Engineer: The target is a YbjQ family protein from Rhodococcus, possibly one domain of it: MIIATTNDIPGARITQVFGQVFGLTVRSRNIGSSFGSMVKSVRGGELKGVTQLLHDARQEALQRLQAEAEAVGANAVIAFRFETNEYADSGVEVCAYGTAVTI

The starting minibinder is: SEEETMTPAQFKRFKRNMKRQAKEILAALGGDGDDDDDDEFDDFFADLDDRETMSEEEMRKALRKMMKILRKRS

Analyst: All the structures and binding changes here come from computational prediction, not from lab measurement.

Engineer: Swap the binder's Ile25 to Met and Glu56 to Lys. Ile25, in helix 1, rests on target Leu24 and Val26, while Glu56, in helix 3, grazes target Gln20. Is this variant a gain or a loss?

Analyst: A predicted loss. Met25 keeps target Leu24 but trades Val26 for Thr25 and Arg64, and Lys56 leans on target Gln20. The longer methionine may fit less neatly, though either swap could be responsible.

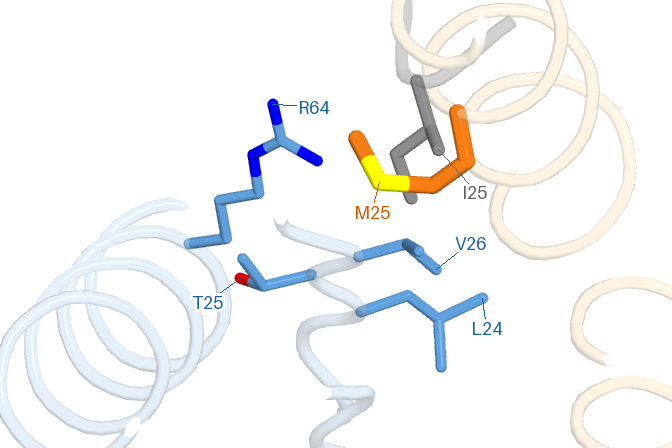
Ile25 to Met beside target Leu24, Thr25, Val26 and Arg64, with the old side chain gray, the new one orange and target residues blue. In every panel, a dashed line is a polar contact in that particular model; the description keeps to bonds found in a majority of the models.

Engineer: Take Asn17 to Ala, Glu56 to Leu and Leu63 to Phe. Asn17, in helix 1, touches target Phe22 and hydrogen-bonds to Glu68. Glu56 brushes target Gln20, and Leu63, in helix 3, sits against target Phe22 and Cys95. Which binds more tightly, this or the starting design?

Analyst: The starting design, by a wide predicted margin. The variant has no reliable placement. Alanine cannot make that hydrogen bond, and phenylalanine may crowd the target's strands.

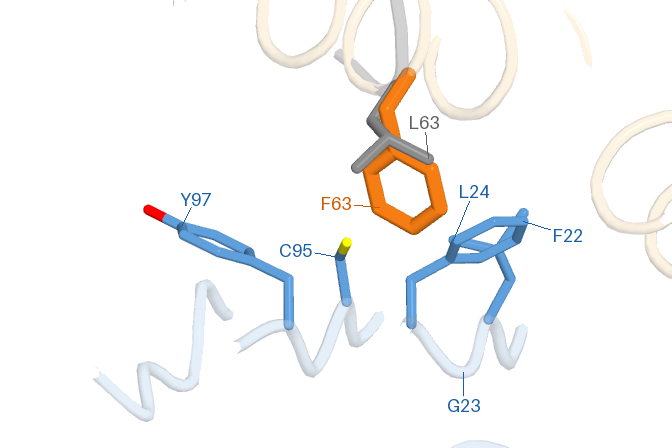
Leu63 to Phe, overlaid on the earlier pose, near target Phe22, Leu24 and Cys95.

Engineer: What do Ile25 to Val, Leu29 to Met and Leu63 to Glu do to the interaction? Ile25 lies on target Leu24 and Val26, Leu29 skims target Val26 and Ile31, and Leu63 meets target Phe22 and Cys95.

Analyst: They are predicted to loosen it greatly, leaving the pose uncertain. I suspect Glu63, since burying a charge against nonpolar side chains is costly.

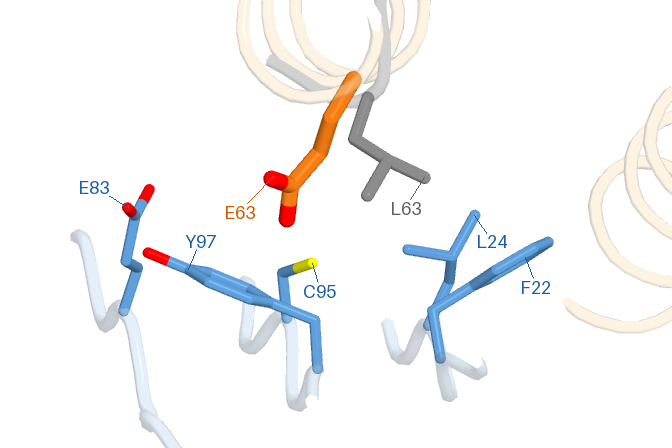
Leu63 to Glu, overlaid on the earlier pose, near target Phe22, Glu83 and Cys95.

Engineer: Consider Arg64 to Met and Ser74 to Gly. The binder's Arg64, in helix 3, forms a salt bridge with target Glu83, and its terminal Ser74 grazes target Val26. Gain or loss?

Analyst: A loss, as modelled. Met64 touches target Glu83 and Cys95, and Gly74 just reaches target Ser90. The added packing probably fails to replace the charge pair.

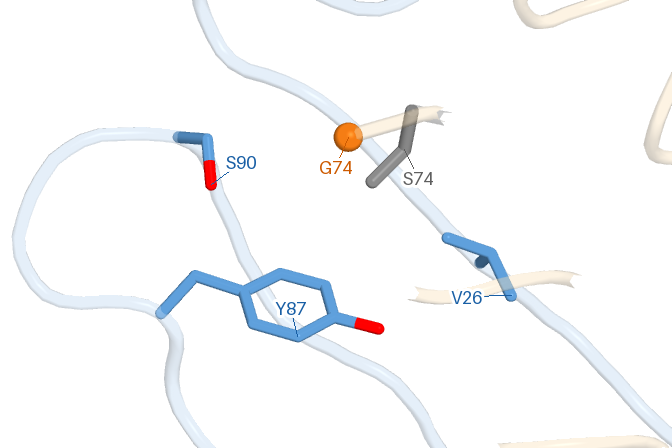
Ser74 to Gly near target Val26, Tyr87 and Ser90.

Engineer: Compare Met18 to Leu, Gln21 to Arg and Met59 to Trp with the starting design. Met18 rests on target Phe22, and Met59 on target Gln20. Gln21, in helix 1, hydrogen-bonds to the backbone of target Phe22 and Leu24 and touches target Arg64.

Analyst: The starting design is expected to bind far more tightly, and the variant's position is unresolved. Glutamine's amide both donates and accepts hydrogen bonds, which suits an exposed strand edge. Arginine only donates, and brings positive charge toward target Arg64.

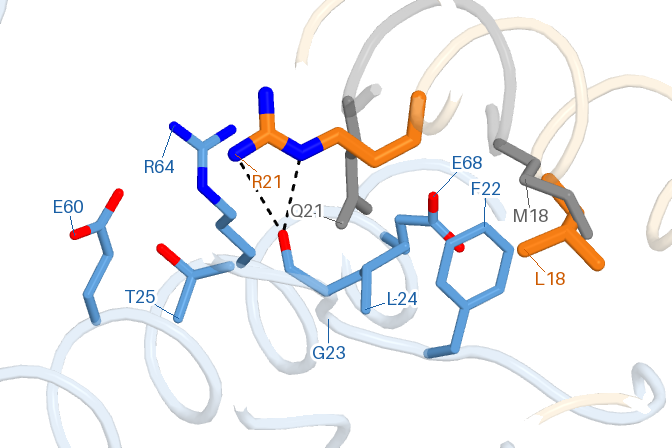
Gln21 to Arg and Met18 to Leu near target Phe22, Leu24 and Arg64.

Engineer: What about Leu29 to Asp, Met67 to Ile and Leu70 to Lys? Leu29 skims target Val26 and Ile31. In helix 3, Met67 contacts target Leu24 and Glu93, and Leu70 covers target Val26.

Analyst: The modelled interaction loosens sharply, with no dependable pose. Replacing leucines with charged residues beside target Val26 plausibly spoils a hydrophobic patch.

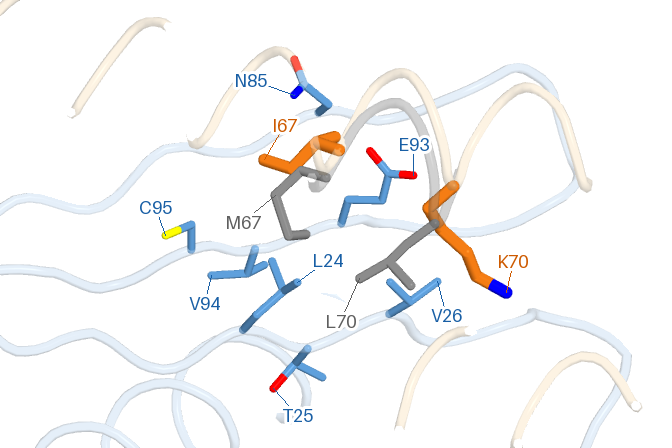
Met67 to Ile and Leu70 to Lys near target Leu24, Val26 and Glu93.

Engineer: Are Ala28 to Gly and Arg71 to Ile a gain or a loss? Ala28, in helix 1, has no steady target contact, and Arg71, in helix 3, lies against target Tyr87.

Analyst: A predicted loss. Ile71 touches target Tyr87 and Glu93, and Gly28 still makes no steady contact. The contacts don't explain it, though glycine can destabilize a helix.

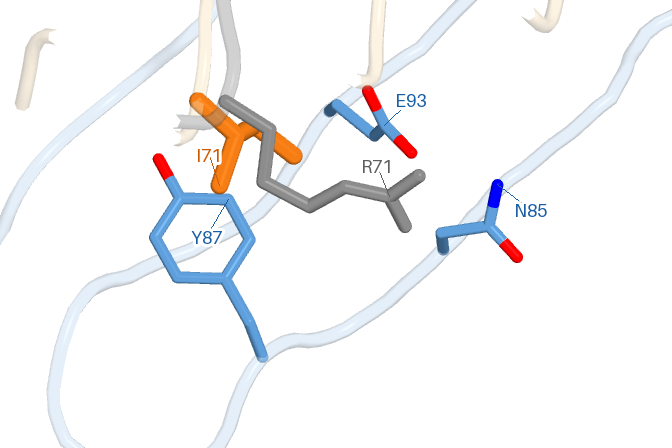
Arg71 to Ile near target Asn85, Tyr87 and Glu93.

Engineer: Take Phe14 to Asn, Met59 to Gln and Leu63 to Lys. Phe14, in helix 1, and Leu63 both press on target Phe22, with Leu63 also on Cys95. Met59 touches target Gln20. Which design binds more tightly?

Analyst: The starting one, by far, in the prediction. No convincing complex emerges for the variant, probably because polar replacements strip the hydrophobic cover from target Phe22.

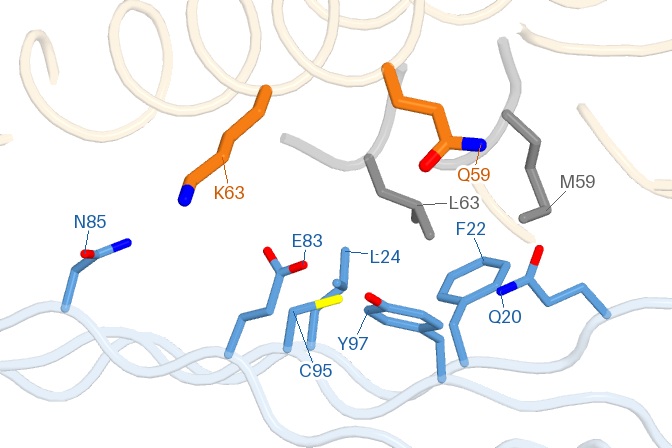
Leu63 to Lys and Met59 to Gln, overlaid on the earlier pose, near target Gln20, Phe22 and Cys95.

Engineer: Say what Leu63 to Tyr and Leu70 to Lys do. The first leucine contacts target Phe22 and Cys95, the second target Val26.

Analyst: They loosen predicted binding greatly, and the placement becomes unreliable. Position 63 seems to suit neither rings nor charges, though it never changes alone and Lys70 is also suspect.

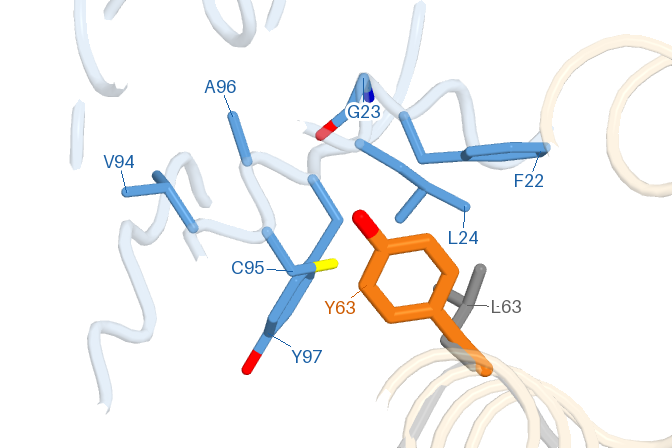
Leu63 to Tyr, overlaid on the earlier pose, near target Phe22, Cys95 and Tyr97.

Engineer: Consider Ala28 to Phe, Arg60 to Trp and Arg71 to Lys. Ala28 lacks a steady partner, Arg60 in helix 3 lies on target Tyr97, and Arg71 on target Tyr87. Gain or loss?

Analyst: A large predicted loss. The bulky rings may be hard to accommodate, but without a trustworthy pose the cause stays open.

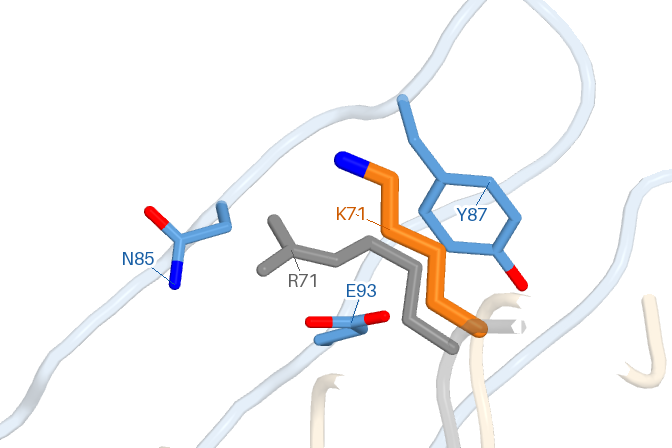
Arg71 to Lys near target Asn85, Tyr87 and Glu93.

Engineer: Compare Ala28 to Glu and Met67 to Arg with the starting design. Ala28 makes no lasting target contact, and Met67 sits on target Leu24 and Glu93.

Analyst: The variant is predicted to bind more tightly and becomes the best design so far. Arg67 keeps those contacts, adds target Cys95 and forms salt bridges with target Glu83 and Glu93. Its long stem apparently packs like methionine while its tip pairs with the acids. Glu28 bridges to target Arg64, although it sits near the like-charged target Glu60. Both swaps may contribute.

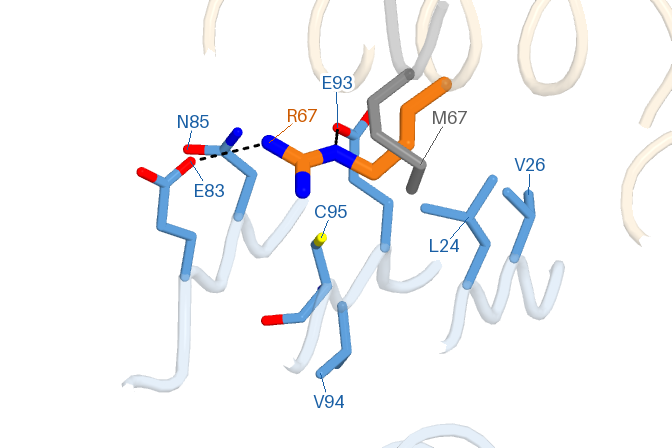
Met67 to Arg near target Leu24, Glu83, Glu93 and Cys95.

Engineer: On that design, what do Gln21 to Phe, Arg60 to Gln and Ser74 to Asn do? Gln21 hydrogen-bonds to the backbone of target Phe22 and Leu24, and here to Glu68. Arg60 rests on target Tyr97, and Ser74 brushes target Val26 and Ser28.

Analyst: The computed interaction loosens greatly and no clear pose remains. A likely reason is that phenylalanine's ring cannot replace Gln21's hydrogen bonds.

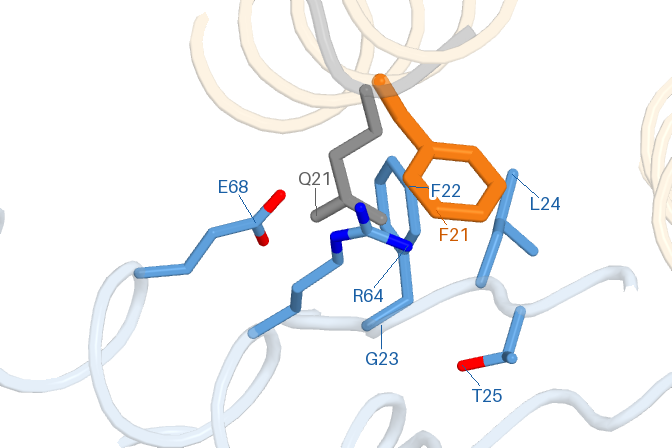
Gln21 to Phe, overlaid on the earlier pose, near target Phe22, Leu24 and Glu68.

Engineer: Take Ile25 to Thr, Glu28 to Arg and Glu56 to Asn. Ile25 contacts target Leu24 and Val26, Glu28 pairs with target Arg64 near Glu60, and Glu56 now hydrogen-bonds to target Gln20. Gain or loss?

Analyst: A predicted gain, so all three are carried forward. Thr25 keeps target Val26 and hydrogen-bonds to target Arg64, so a small side chain with a hydroxyl seems to suit this partly polar spot. Arg28 bridges to target Glu60, despite the like charges of target Arg27 and Arg64 nearby. Asn56 rests on target Gln20. Elsewhere, the binder's Ser74 gains a hydrogen bond to target Tyr87, and its Arg20 loses a salt bridge to target Glu68. No single swap can take the credit.

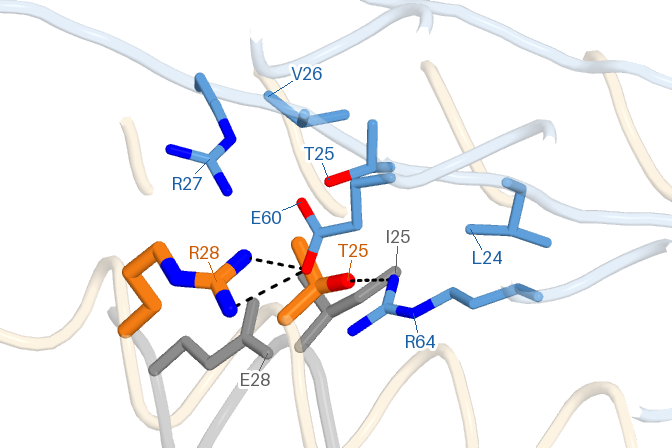
Glu28 to Arg and Ile25 to Thr near target Val26, Arg27, Glu60 and Arg64.

Engineer: Compare Arg20 to Asp and Thr25 to Leu with the best design so far. Arg20, in helix 1, now only grazes target Glu68. Thr25 touches target Val26 and hydrogen-bonds to target Arg64.

Analyst: The best design so far is expected to bind much more tightly. Leu25 shifts onto target Leu24 and Thr25 and lacks the hydrogen bond, while Asp20 has no steady contact. The binder's Leu63 and Leu70 also lose target Cys95 and Val26, respectively. Like methionine, leucine may reach too far, and Asp20 may repel target Glu68.

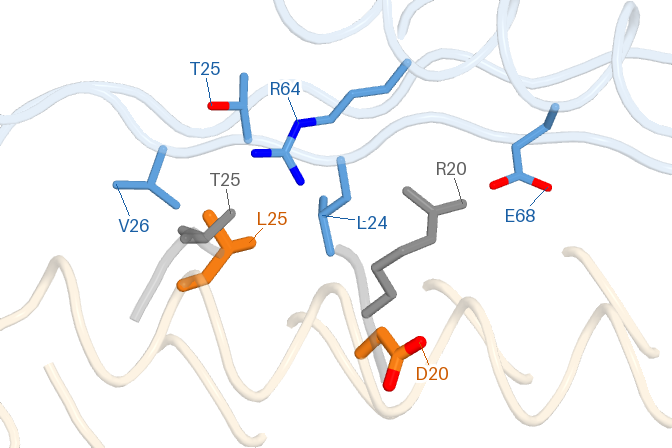
Thr25 to Leu and Arg20 to Asp near target Leu24, Thr25, Arg64 and Glu68.

Engineer: What do Phe14 to Thr and Met18 to Asp do? Both original residues lie against target Phe22, one helical turn apart.

Analyst: They are predicted to loosen binding greatly, with no credible placement. The target's ring probably needs large nonpolar neighbours, and these are small and polar.

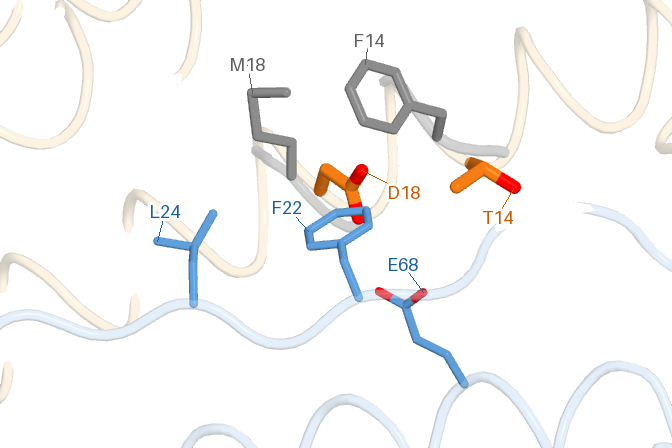
Met18 to Asp and Phe14 to Thr, overlaid on the earlier pose, near target Phe22, Leu24 and Glu68.

Engineer: Consider Leu70 to Lys, Arg71 to Lys and Ser74 to Ala. Leu70 covers target Val26, Arg71 touches target Tyr87 and now bridges to Glu93, and Ser74 hydrogen-bonds to target Tyr87. Gain or loss?

Analyst: A large modelled loss, with the pose in doubt. Every variant carrying Lys70 fares this way, suggesting that target Val26 needs a nonpolar partner.

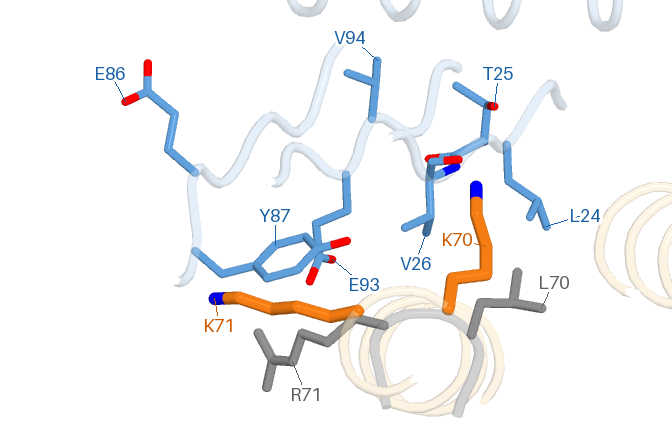
Arg71 to Lys and Leu70 to Lys, overlaid on the earlier pose, near target Val26, Tyr87 and Glu93.

Engineer: Compare Asn17 to His and Arg71 to Tyr with the best design so far. Asn17 touches target Phe22 and hydrogen-bonds to Glu68, while Arg71 engages target Tyr87 and Glu93.

Analyst: Predictions strongly favor the best design so far, and the variant finds no settled position. Either ring may fit poorly, and histidine may miss the hydrogen bond made by the smaller asparagine.

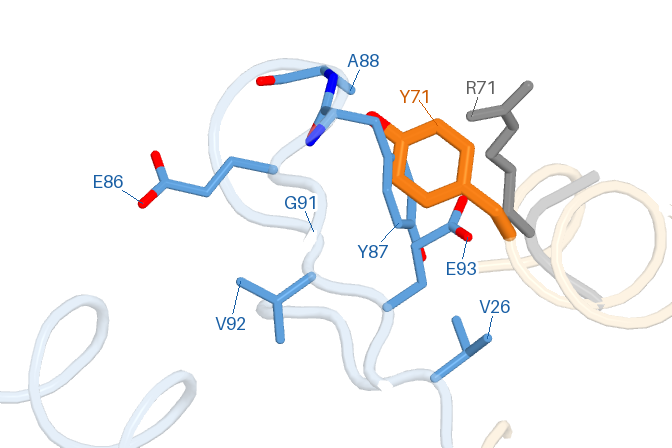
Arg71 to Tyr, overlaid on the earlier pose, near target Val26, Tyr87 and Glu93.

Engineer: Say what Asn17 to Lys and Gln21 to Arg do. Both amides touch target Phe22 and hydrogen-bond to Glu68, and Gln21 also bonds to the target's strand backbone.

Analyst: The predicted interaction loosens severely, and the pose is unreliable. Positive charges might seem to suit target Glu68, but the compact amides probably offer a geometry that longer side chains cannot match.

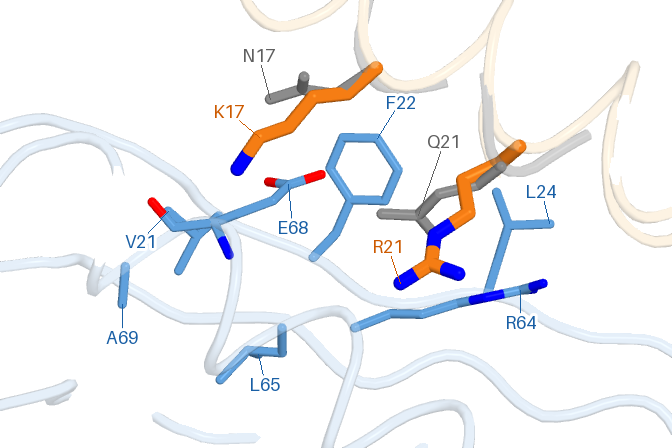
Gln21 to Arg and Asn17 to Lys, overlaid on the earlier pose, near target Phe22, Arg64 and Glu68.

Engineer: Take Leu26 to Ala, Arg71 to Ala and Ser74 to Leu. Leu26, in helix 1, has no steady target contact. Arg71 lies on target Tyr87 and bridges to Glu93, and Ser74 hydrogen-bonds to target Tyr87. Gain or loss?

Analyst: A predicted gain, and all three are kept. Leu74 nestles among target Val26, Ser28, Tyr87, Ser90 and Gly91. Ala71 still touches target Tyr87, and Ala26 stays off the interface. The new packing plausibly outweighs the lost polar bonds, with Ala71 perhaps making room, although the swaps aren't separated.

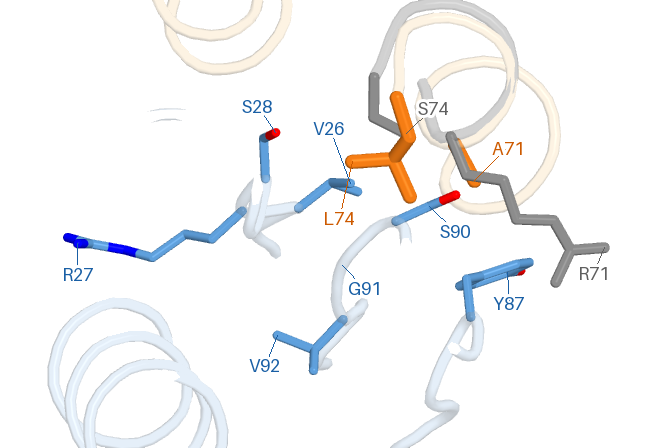
Ser74 to Leu and Arg71 to Ala near target Val26, Ser28, Tyr87, Ser90 and Gly91.

Engineer: Which design is best overall?

Analyst: That one, with a confidently modelled interface and far better predicted binding than the start. It carries Thr25, Ala26, Arg28, Asn56, Arg67, Ala71 and Leu74: SEEETMTPAQFKRFKRNMKRQAKETAARLGGDGDDDDDDEFDDFFADLDDRETMSNEEMRKALRKMRKILAKRL

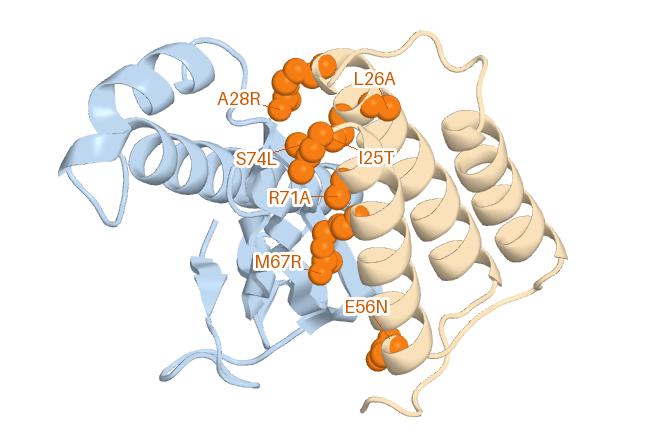
The whole final complex, with the target pale blue, the binder pale orange and side chains that differ from the start as orange spheres.

Engineer: What does this target want from a binder?

Analyst: The predictions favor nonpolar cover for its strands, with the binder's Phe14, Met18 and Leu63 around target Phe22, Leu70 on target Val26, and Leu74 between target Val26 and Tyr87. They favor compact polar side chains along helix 1: Asn17 for target Glu68, Gln21 for the exposed strand backbone, and Thr25 for target Arg64. Charges do best with an opposite partner, as with the binder's Arg64 at target Glu83, Arg67 at target Glu83 and Glu93, Arg28 at target Glu60, and Glu24 at target Arg64.

They disfavor polar replacements around target Phe22, rings or charges at binder position 63, lysine at 70, longer nonpolar side chains at 25, and losing the amides at 17 and 21. Because every variant combines swaps, each preference remains an inference.